# Tuning a nanobody against a Neisseriaceae cytochrome C

The target is cytochrome C from Neisseriaceae, possibly just one domain of the protein. Its binding site is a largely nonpolar helical surface bordered by a short loop.

Target sequence: MKKLVLIALTGLLFGCSSEHDDLKTFMKCGIAANQLEQGAAFKMISQKMEQYTKEKNIQGSARDAMYLGQEVRDEMNLEGQSFEGQIETLIDIYNSSKCVKLHEQPEIDVSSLLNH

Starting nanobody (VHH, 123 residues): QLQLVETGGGLVKPGGSLRLSCVVSGFTYRQDILAWVRQAPGKELEWVSSIIPFLGWKYYEDSVKGRFTISTDNAKNTLYLQMSSLKPEDTAVYYCARSTDFDSILSVDFDHWGQGTQVTVSS

Folding the sequences together gives this model.
């Protein structure tokens, strides 16, 4: 039985699909931390990302990076939302178990940000 | 507002080396792609090198591969271009630039630019 979906031109350079998913997680968490102005969290995520790509010896082609950026943008889907919707989405990502594990900071209180 | 300031240009002999710096200020997390782009007198903008600092992924135009190295120091918000084995055809104004769109990795389509720094390679 063939493994499911073969990613067209880019899958060969990432090694495996779990690495691709990990990179997306790092990027989403980093974007959320940065946009929510969580400097300590962003620094921690960035350090772990650098270590991860170094340990895995990961360097994507320009095409791989373009696809990765497009996927992150589409999955976060911030551009079509109101300001409050964007903030709620960013907080949900930032407070997710995967992102909290990466940034090692307390969860953010949604109500305090929405009381503007 | 995002600001990019290049330094380190100058006159250097063929075969020499030079390191350009670009200090990025006013940015909280908008360094999705940082790049060096050059323009020789009377010529079009030419993409030289890009880095995605968050990933540590680097890209080079063919004519500079093996001679130029792009890097960042995130603690200092600084982008570097280490140039070695310089040739007269490397003479240009060098700009640092930023985009938030990964489709710009190999292009000159950037949304913020520095003022540029002159590099002259001459005997």
């Amino acid at each position: 039985m063939k493994k499911l979906v073969l990613i067209a031109l880019t899958g060969l350079l990432f090694g495996c699909s779990s690495e691709h998913d990990d990179l997306k997680t790092f990027m989403k968490c980093g974007i959320a931390a940065n946009q929510l102005e969580q400097g300590a969290a962003f620094k921690m995520i960035s350090q772990k990302m650098e270590q991860y790509t170094k340990e895995k010896n990961i360097q994507g082609s320009a095409r791989d990076a373009m696809y990765l950026g497009q996927e992150v943008r589409d999955e976060m889907n911030l551009e079509g939302q109101s300001f409050e919707g964007q903030i709620e989405t960013l907080i949900d990502i930032y407070n997710s178990s995967k992102c909290v594990k990466l940034h090692e900071q307390p969860e953010i209180d949604v109500s305090s940000l929405l009381n503007h | 507002q995002l600001q990019l300031v290049e330094t380190g240009g100058g006159l250097v002999k063929p075969g020499g080396s030079l390191r350009l710096s670009c200090v990025v200020s006013g940015f909280t997390y908008r360094q999705d792609i940082l790049a060096w782009v050059r323009q020789a007198p009377g010529k079009e903008l030419e993409w030289v090198s890009s880095i995605i600092p968050f990933l540590g992924w680097k890209y080079y135009e063919d004519s500079v591969k093996g001679r130029f190295t792009i890097s960042t120091d995130n603690a200092k918000n600084t982008l570097y271009l280490q140039m070695s084995s310089l040739k007269p055809e490397d003479t240009a104004v060098y700009y640092c630039a930023r985009s938030t769109d990964f489709d710009s990795i190999l292009s000159v389509d950037f949304d913020h630019w520095g003022q540029g720094t002159q590099v002259t390679v001459s005997s």

Residues are numbered sequentially along each chain, with no antibody scheme. All structures and outcomes here come from computation, and none has been measured in an experiment. Each step mutates the working design, meaning the best one so far, and is compared with it.

## Step 1: Trp57 to Phe and Phe102 to Tyr

The binder's Trp57, in CDR2, touches target Phe14, Leu23, Ile58 through Gly60, Asp64 and Ala65, and hydrogen bonds to the Ile58 backbone. Phe102, in CDR3, rests against target Met27, Ala65 and Gly69.

Predicted binding is essentially unchanged, so the starting design stays. Phe57 reaches only target Ile58 through Gly60, without the hydrogen bond, and Tyr102 lacks the contact with target Ala65. The mutations could both be neutral, or they could cancel.

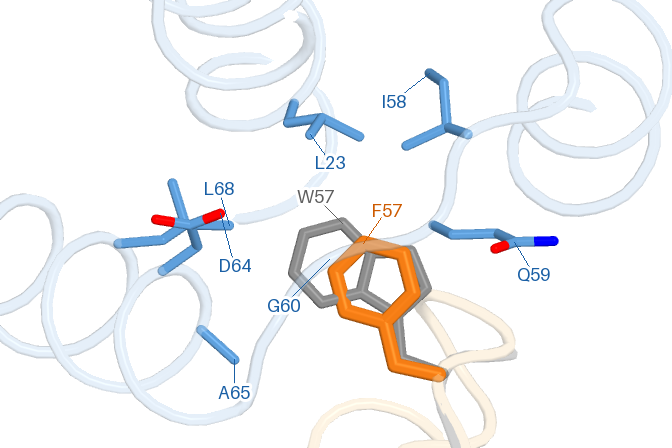
Trp57 to Phe, with the old side chain gray, the new one orange, and target residues including Leu23, Ile58 and Ala65 blue. Each close-up shows one of several predicted models, with close polar atoms joined by dashes; the discussion ignores those that don't recur across predictions.

## Step 2: Phe102 to Tyr

Here Phe102 alone is mutated, adding a hydroxyl to the ring beside target Met27, Ala65 and Gly69.

The modelled interface improves, and Tyr102 joins the working design. Its neighbours are the same, so contacts do not explain the gain. By inference, losing Trp57 offset this benefit in step 1.

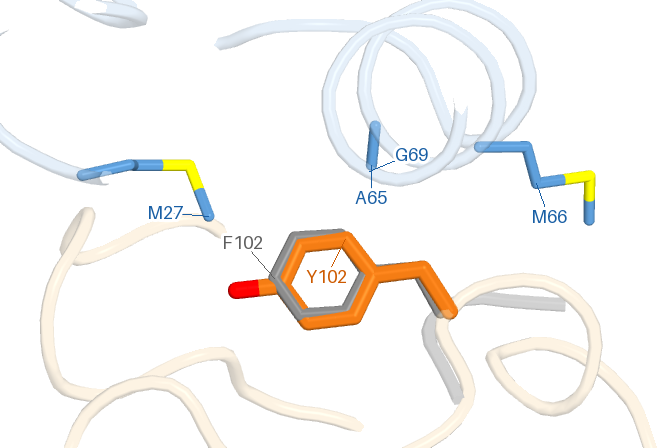
Phe102 to Tyr beside target Met27, Ala65, Met66 and Gly69.

## Step 3: Asp103 to Leu

Asp103, in CDR3, only grazes target Met66.

Predicted binding is sharply reduced, and Asp103 stays. The variant has no reliable placement on the target. The aspartate may support the shape of CDR3, or its position may favor a polar group facing water.

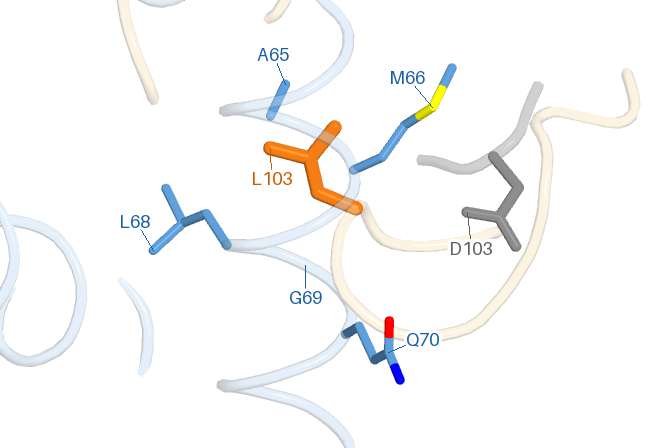
Asp103 to Leu, overlaid on the earlier pose, near target Ala65, Met66 and Gln70.

## Step 4: Gln31 to Leu and Leu55 to Phe

Gln31, in CDR1, hydrogen bonds to the backbone of target Gly30 and touches target Ile31 and Phe42. Leu55, in CDR2, sits against target Met27, Met49 and Leu68.

Predicted affinity increases, and both mutations are kept. Leu31 retains only target Ile31, while Phe55 keeps its predecessor's partners and adds target Leu23. Elsewhere, Trp57 leaves target Asp64, and binder Tyr59 loses its hydrogen bond to target Ser61. A larger ring plausibly fills the methionine and leucine patch better, but neither mutation can be credited separately.

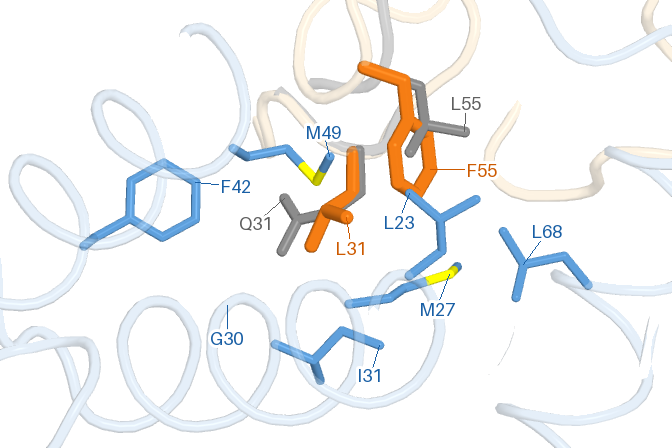
Gln31 to Leu and Leu55 to Phe among target Leu23, Met27, Ile31, Phe42 and Met49.

## Step 5: Trp57 to Gln

The binder's Trp57 spans target Leu23, Ile58 through Gly60 and Ala65, donating a hydrogen bond to the Ile58 backbone.

The modelled interface deteriorates severely, so the mutation is dropped. No dependable pose emerges. Glutamine can also donate a hydrogen bond, which suggests that the broad indole surface matters too.

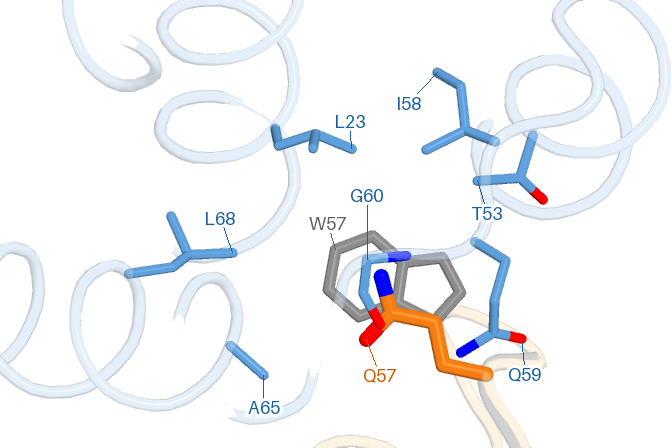
Trp57 to Gln, overlaid on the earlier pose, near target Leu23, Ile58, Gly60 and Ala65.

## Step 6: Tyr59 to Glu

Tyr59, in CDR2, lies along target Ser61 and Ala62 and hydrogen bonds to the backbone of target Gly60.

There is a large decrease in predicted affinity, and Tyr59 is retained. Glu59 merely brushes target Ser61, Ala62 and Arg63, and the binder shifts. Its Phe54 and Tyr102 gain target Gly30 and Met66 respectively, but Phe55 loses target Leu23 and Trp57 loses target Ile58, hydrogen bond included. Tyrosine seems to hold CDR2 in register.

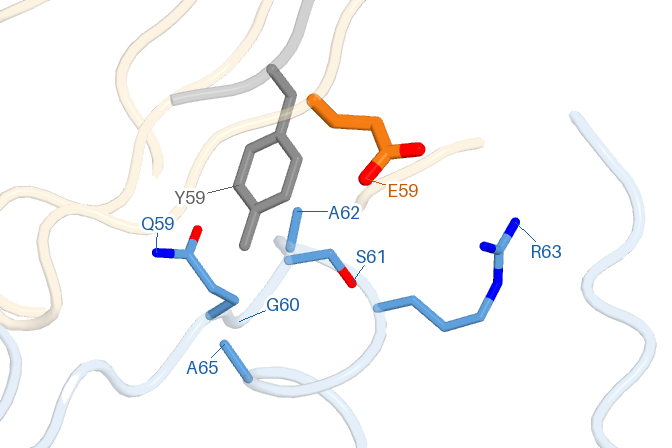
Tyr59 to Glu beside target Gly60, Ser61, Ala62 and Arg63.

## Step 7: Tyr29 to Ile

In CDR1, Tyr29 leans against target Asn34.

Predicted binding stays about the same, and the working design keeps Tyr29. Ile29 makes no consistent target contact, so this peripheral interaction appears dispensable.

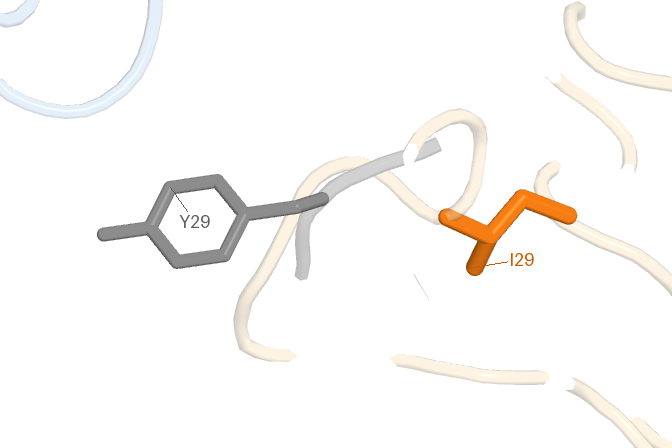
Tyr29 to Ile, with the old binder overlaid on the new pose and no target residue near enough to draw.

## Step 8: Tyr59 to Leu

An aliphatic side chain replaces the binder tyrosine that hydrogen bonds to target Gly60 and covers Ser61 and Ala62.

Predicted affinity decreases steeply, and the mutation is discarded. The variant cannot be placed with confidence. Hydrophobicity alone is apparently insufficient here, since leucine has neither the flat ring nor the hydroxyl.

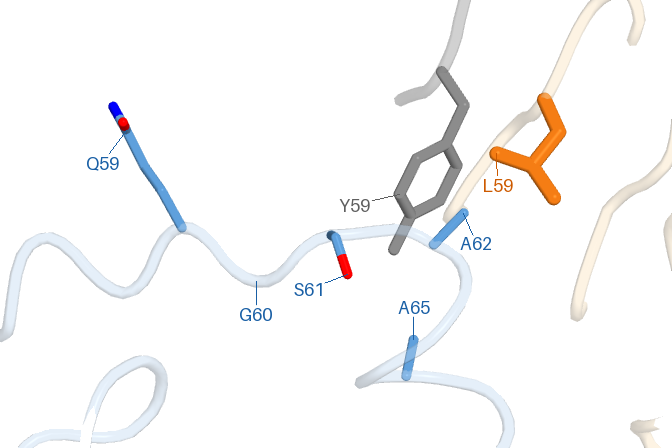
Tyr59 to Leu beside target Gln59, Gly60, Ser61 and Ala62.

## Step 9: Leu31 to Ile and Tyr102 to Asp

Binder Leu31 touches target Ile31, while binder Tyr102 covers target Met27, Ala65 and Gly69.

Together the mutations greatly reduce predicted binding, and neither is kept. There is no trustworthy pose to inspect. Putting a carboxylate against a nonpolar surface is a likely cost, although the branching of isoleucine could contribute.

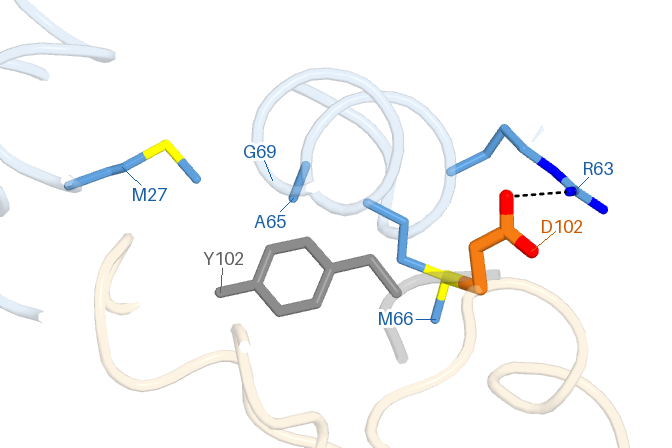
Tyr102 to Asp near target Met27, Ala65, Met66 and Gly69.

## Step 10: Leu31 to Met

The binder's Leu31, in contact with target Ile31, becomes longer and unbranched.

The modelled interface deteriorates, so Leu31 remains. Met31 touches both target Ile31 and Phe42, and binder Ile105 picks up target Ala65. These extra contacts do not account for the loss, which might reflect the cost of ordering a more flexible side chain.

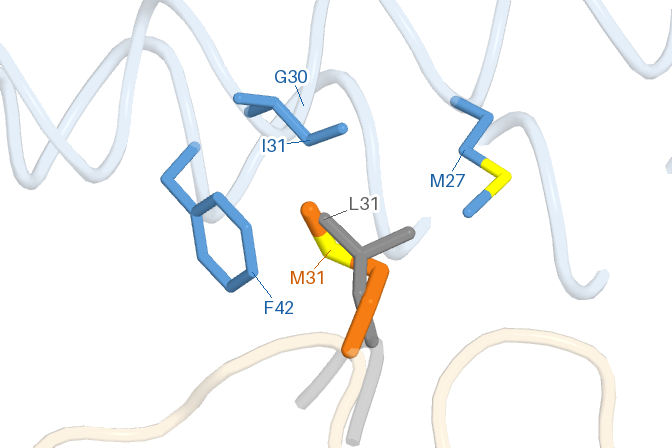
Leu31 to Met near target Met27, Gly30, Ile31 and Phe42.

## Step 11: Ile52 to Leu and Phe55 to Gln

In CDR2, Ile52 just reaches target Ala65, and Phe55 nestles among target Leu23, Met27, Met49 and Leu68.

Predicted binding is reduced, and both mutations are set aside. Leu52 remains marginal. Gln55 keeps only target Met49 and adds a backbone hydrogen bond to target Thr53, while Tyr102 loses target Gly69. Lost nonpolar packing at position 55 is the likelier cause, though it is not isolated.

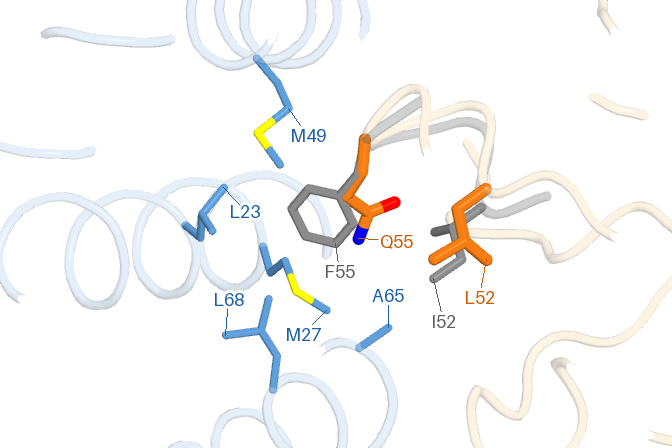
Ile52 to Leu and Phe55 to Gln with target Leu23, Met27, Met49, Ala65 and Leu68.

## Step 12: Leu106 to Val

Leu106, in CDR3, rests on target Ala62.

Predicted affinity decreases markedly, leaving Leu106 in place. Val106 still meets target Ala62, and binder Ile105 gains target Ala65, so the contacts offer no explanation. Perhaps the shorter, beta-branched side chain fits less snugly or alters the loop.

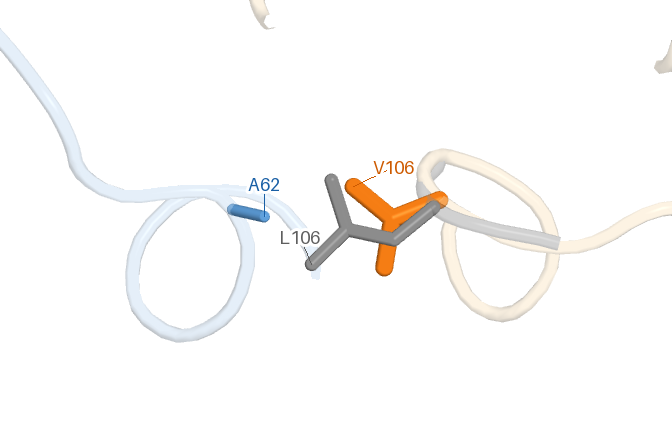
Leu106 to Val beside target Ala62.

## Step 13: Ile33 to Val

Ile33, in CDR1, has no persistent contact with the target.

Predicted binding is improved, and Val33 is carried forward. It makes no steady contact either, but binder Asp101 now forms a salt bridge with target Arg73, while Tyr29 leaves target Asn34. Removing a methyl group may let the loops settle differently.

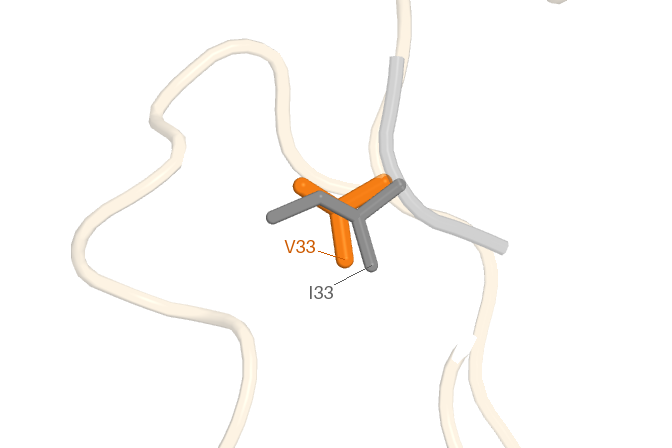
Ile33 to Val, with no target residue close enough to show.

## Step 14: Trp57 to Tyr and Tyr102 to Val

Binder Trp57 now touches target Leu68 as well as Leu23, Ile58 through Gly60 and Ala65, with its hydrogen bond intact. Tyr102 still covers target Met27, Ala65 and Gly69.

The modelled interface deteriorates badly, and the pair is rejected. No convincing pose is found. Shrinking two side chains that share target Ala65 probably removes too much packing, but their separate costs are unknown.

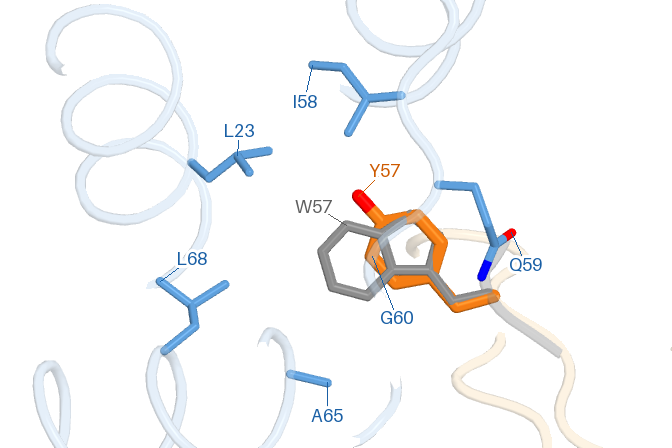
Trp57 to Tyr, overlaid on the earlier pose, near target Leu23, Ile58, Ala65 and Leu68.

## Step 15: Tyr59 to Lys

A flexible cation replaces binder Tyr59, which contacts target Ser61 and Ala62 and hydrogen bonds to Gly60.

Predicted binding is greatly reduced, so tyrosine stays. The variant finds no reliable pose. With acidic, aliphatic and basic replacements all faring poorly, the position seems to need tyrosine's ring, its hydroxyl, or both.

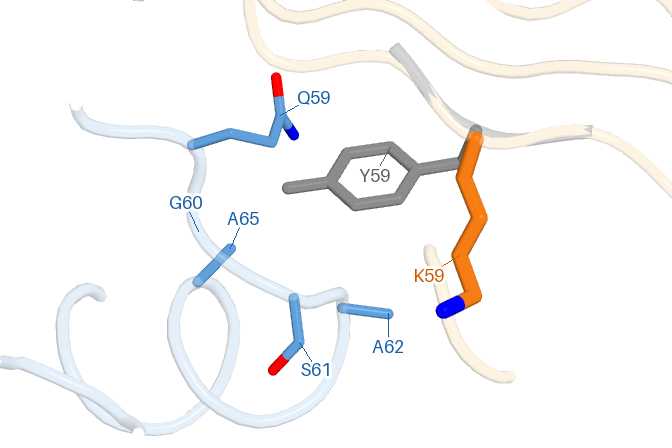
Tyr59 to Lys, overlaid on the earlier pose, beside target Gly60, Ser61 and Ala62.

## Step 16: Asp103 to Tyr

The binder's Asp103, at the fringe of target Met66, becomes a bulky aromatic.

A steep decrease in predicted affinity follows, and Asp103 is retained. Tyr103 also only skims target Met66. Binder Phe54 gains target Gly30, but Phe55 and Trp57 lose target Leu23, and Trp57 also loses target Leu68. Together with step 3, this suggests that aspartate supports the interface indirectly.

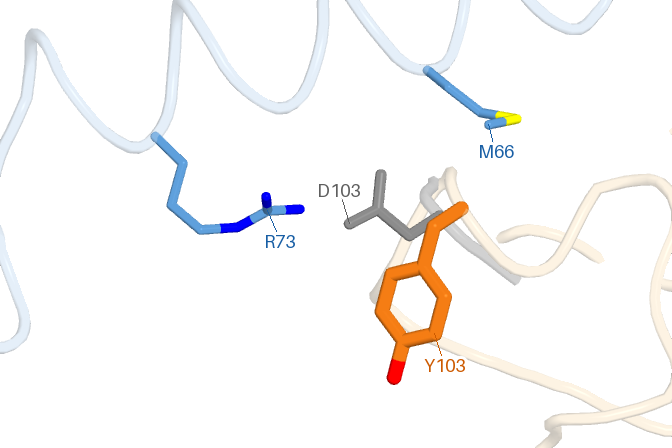
Asp103 to Tyr near target Met66 and Arg73.

## Step 17: Arg30 to Phe and Leu31 to Thr

In CDR1, Arg30 lies against target Phe42, and Leu31 now touches target Gly30, Ile31 and Phe42.

The modelled interface deteriorates substantially, and neither mutation is adopted. Phe30 touches target Phe42 and Ser46, but Thr31 has no stable contact, and Trp57 loses target Leu68. Threonine may be too short and polar, though replacing arginine could also matter.

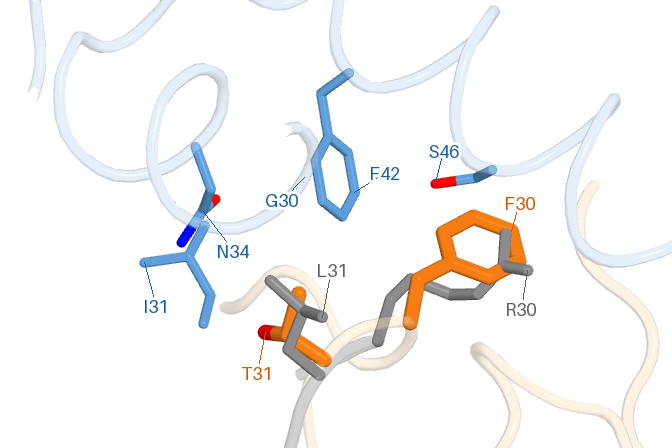
Arg30 to Phe and Leu31 to Thr near target Gly30, Ile31, Phe42 and Ser46.

## What this target wants from a binder

The best design is the one from step 13, combining Gln31 to Leu, Ile33 to Val, Leu55 to Phe and Phe102 to Tyr. Its predicted binding is greatly improved over the start, and its interface is modelled with confidence.

Final sequence: QLQLVETGGGLVKPGGSLRLSCVVSGFTYRLDVLAWVRQAPGKELEWVSSIIPFFGWKYYEDSVKGRFTISTDNAKNTLYLQMSSLKPEDTAVYYCARSTDYDSILSVDFDHWGQGTQVTVSS

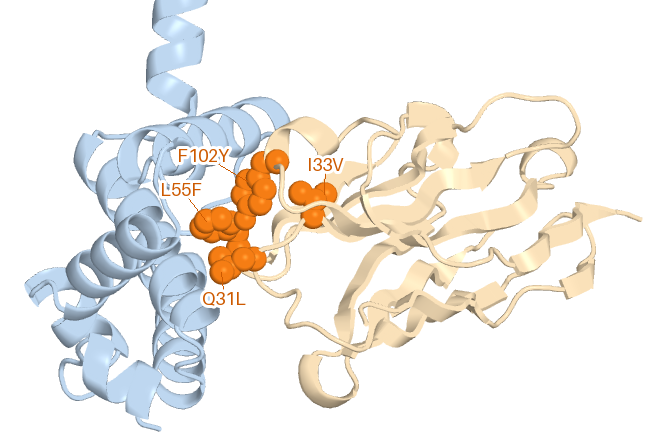
The final complex, with the target pale blue, the binder pale orange, and side chains that differ from the start as orange spheres.

The predictions favor an aromatic core on the target's nonpolar helices. Binder Phe54, never mutated here, covers target Phe26, Met27, Ile45 and Met49. Beside it, Phe55 reaches target Leu23 and Leu68, and Tyr102 lies over the small target residues Ala65 and Gly69. Along the target loop, the preference is for rings that also hydrogen bond to backbone: Trp57 to target Ile58, and Tyr59 to target Gly60.

Around that core, the models favor leucine at binder position 31, facing target Ile31 and Phe42, and at 106, facing target Ala62 and Met66. They also favor Val33, which comes with a salt bridge from binder Asp101 to target Arg73.

The predictions argue against putting smaller or charged side chains in the aromatic positions tested, shortening Leu106, or replacing Asp103 with a bulky, uncharged residue, even though that aspartate hardly meets the target.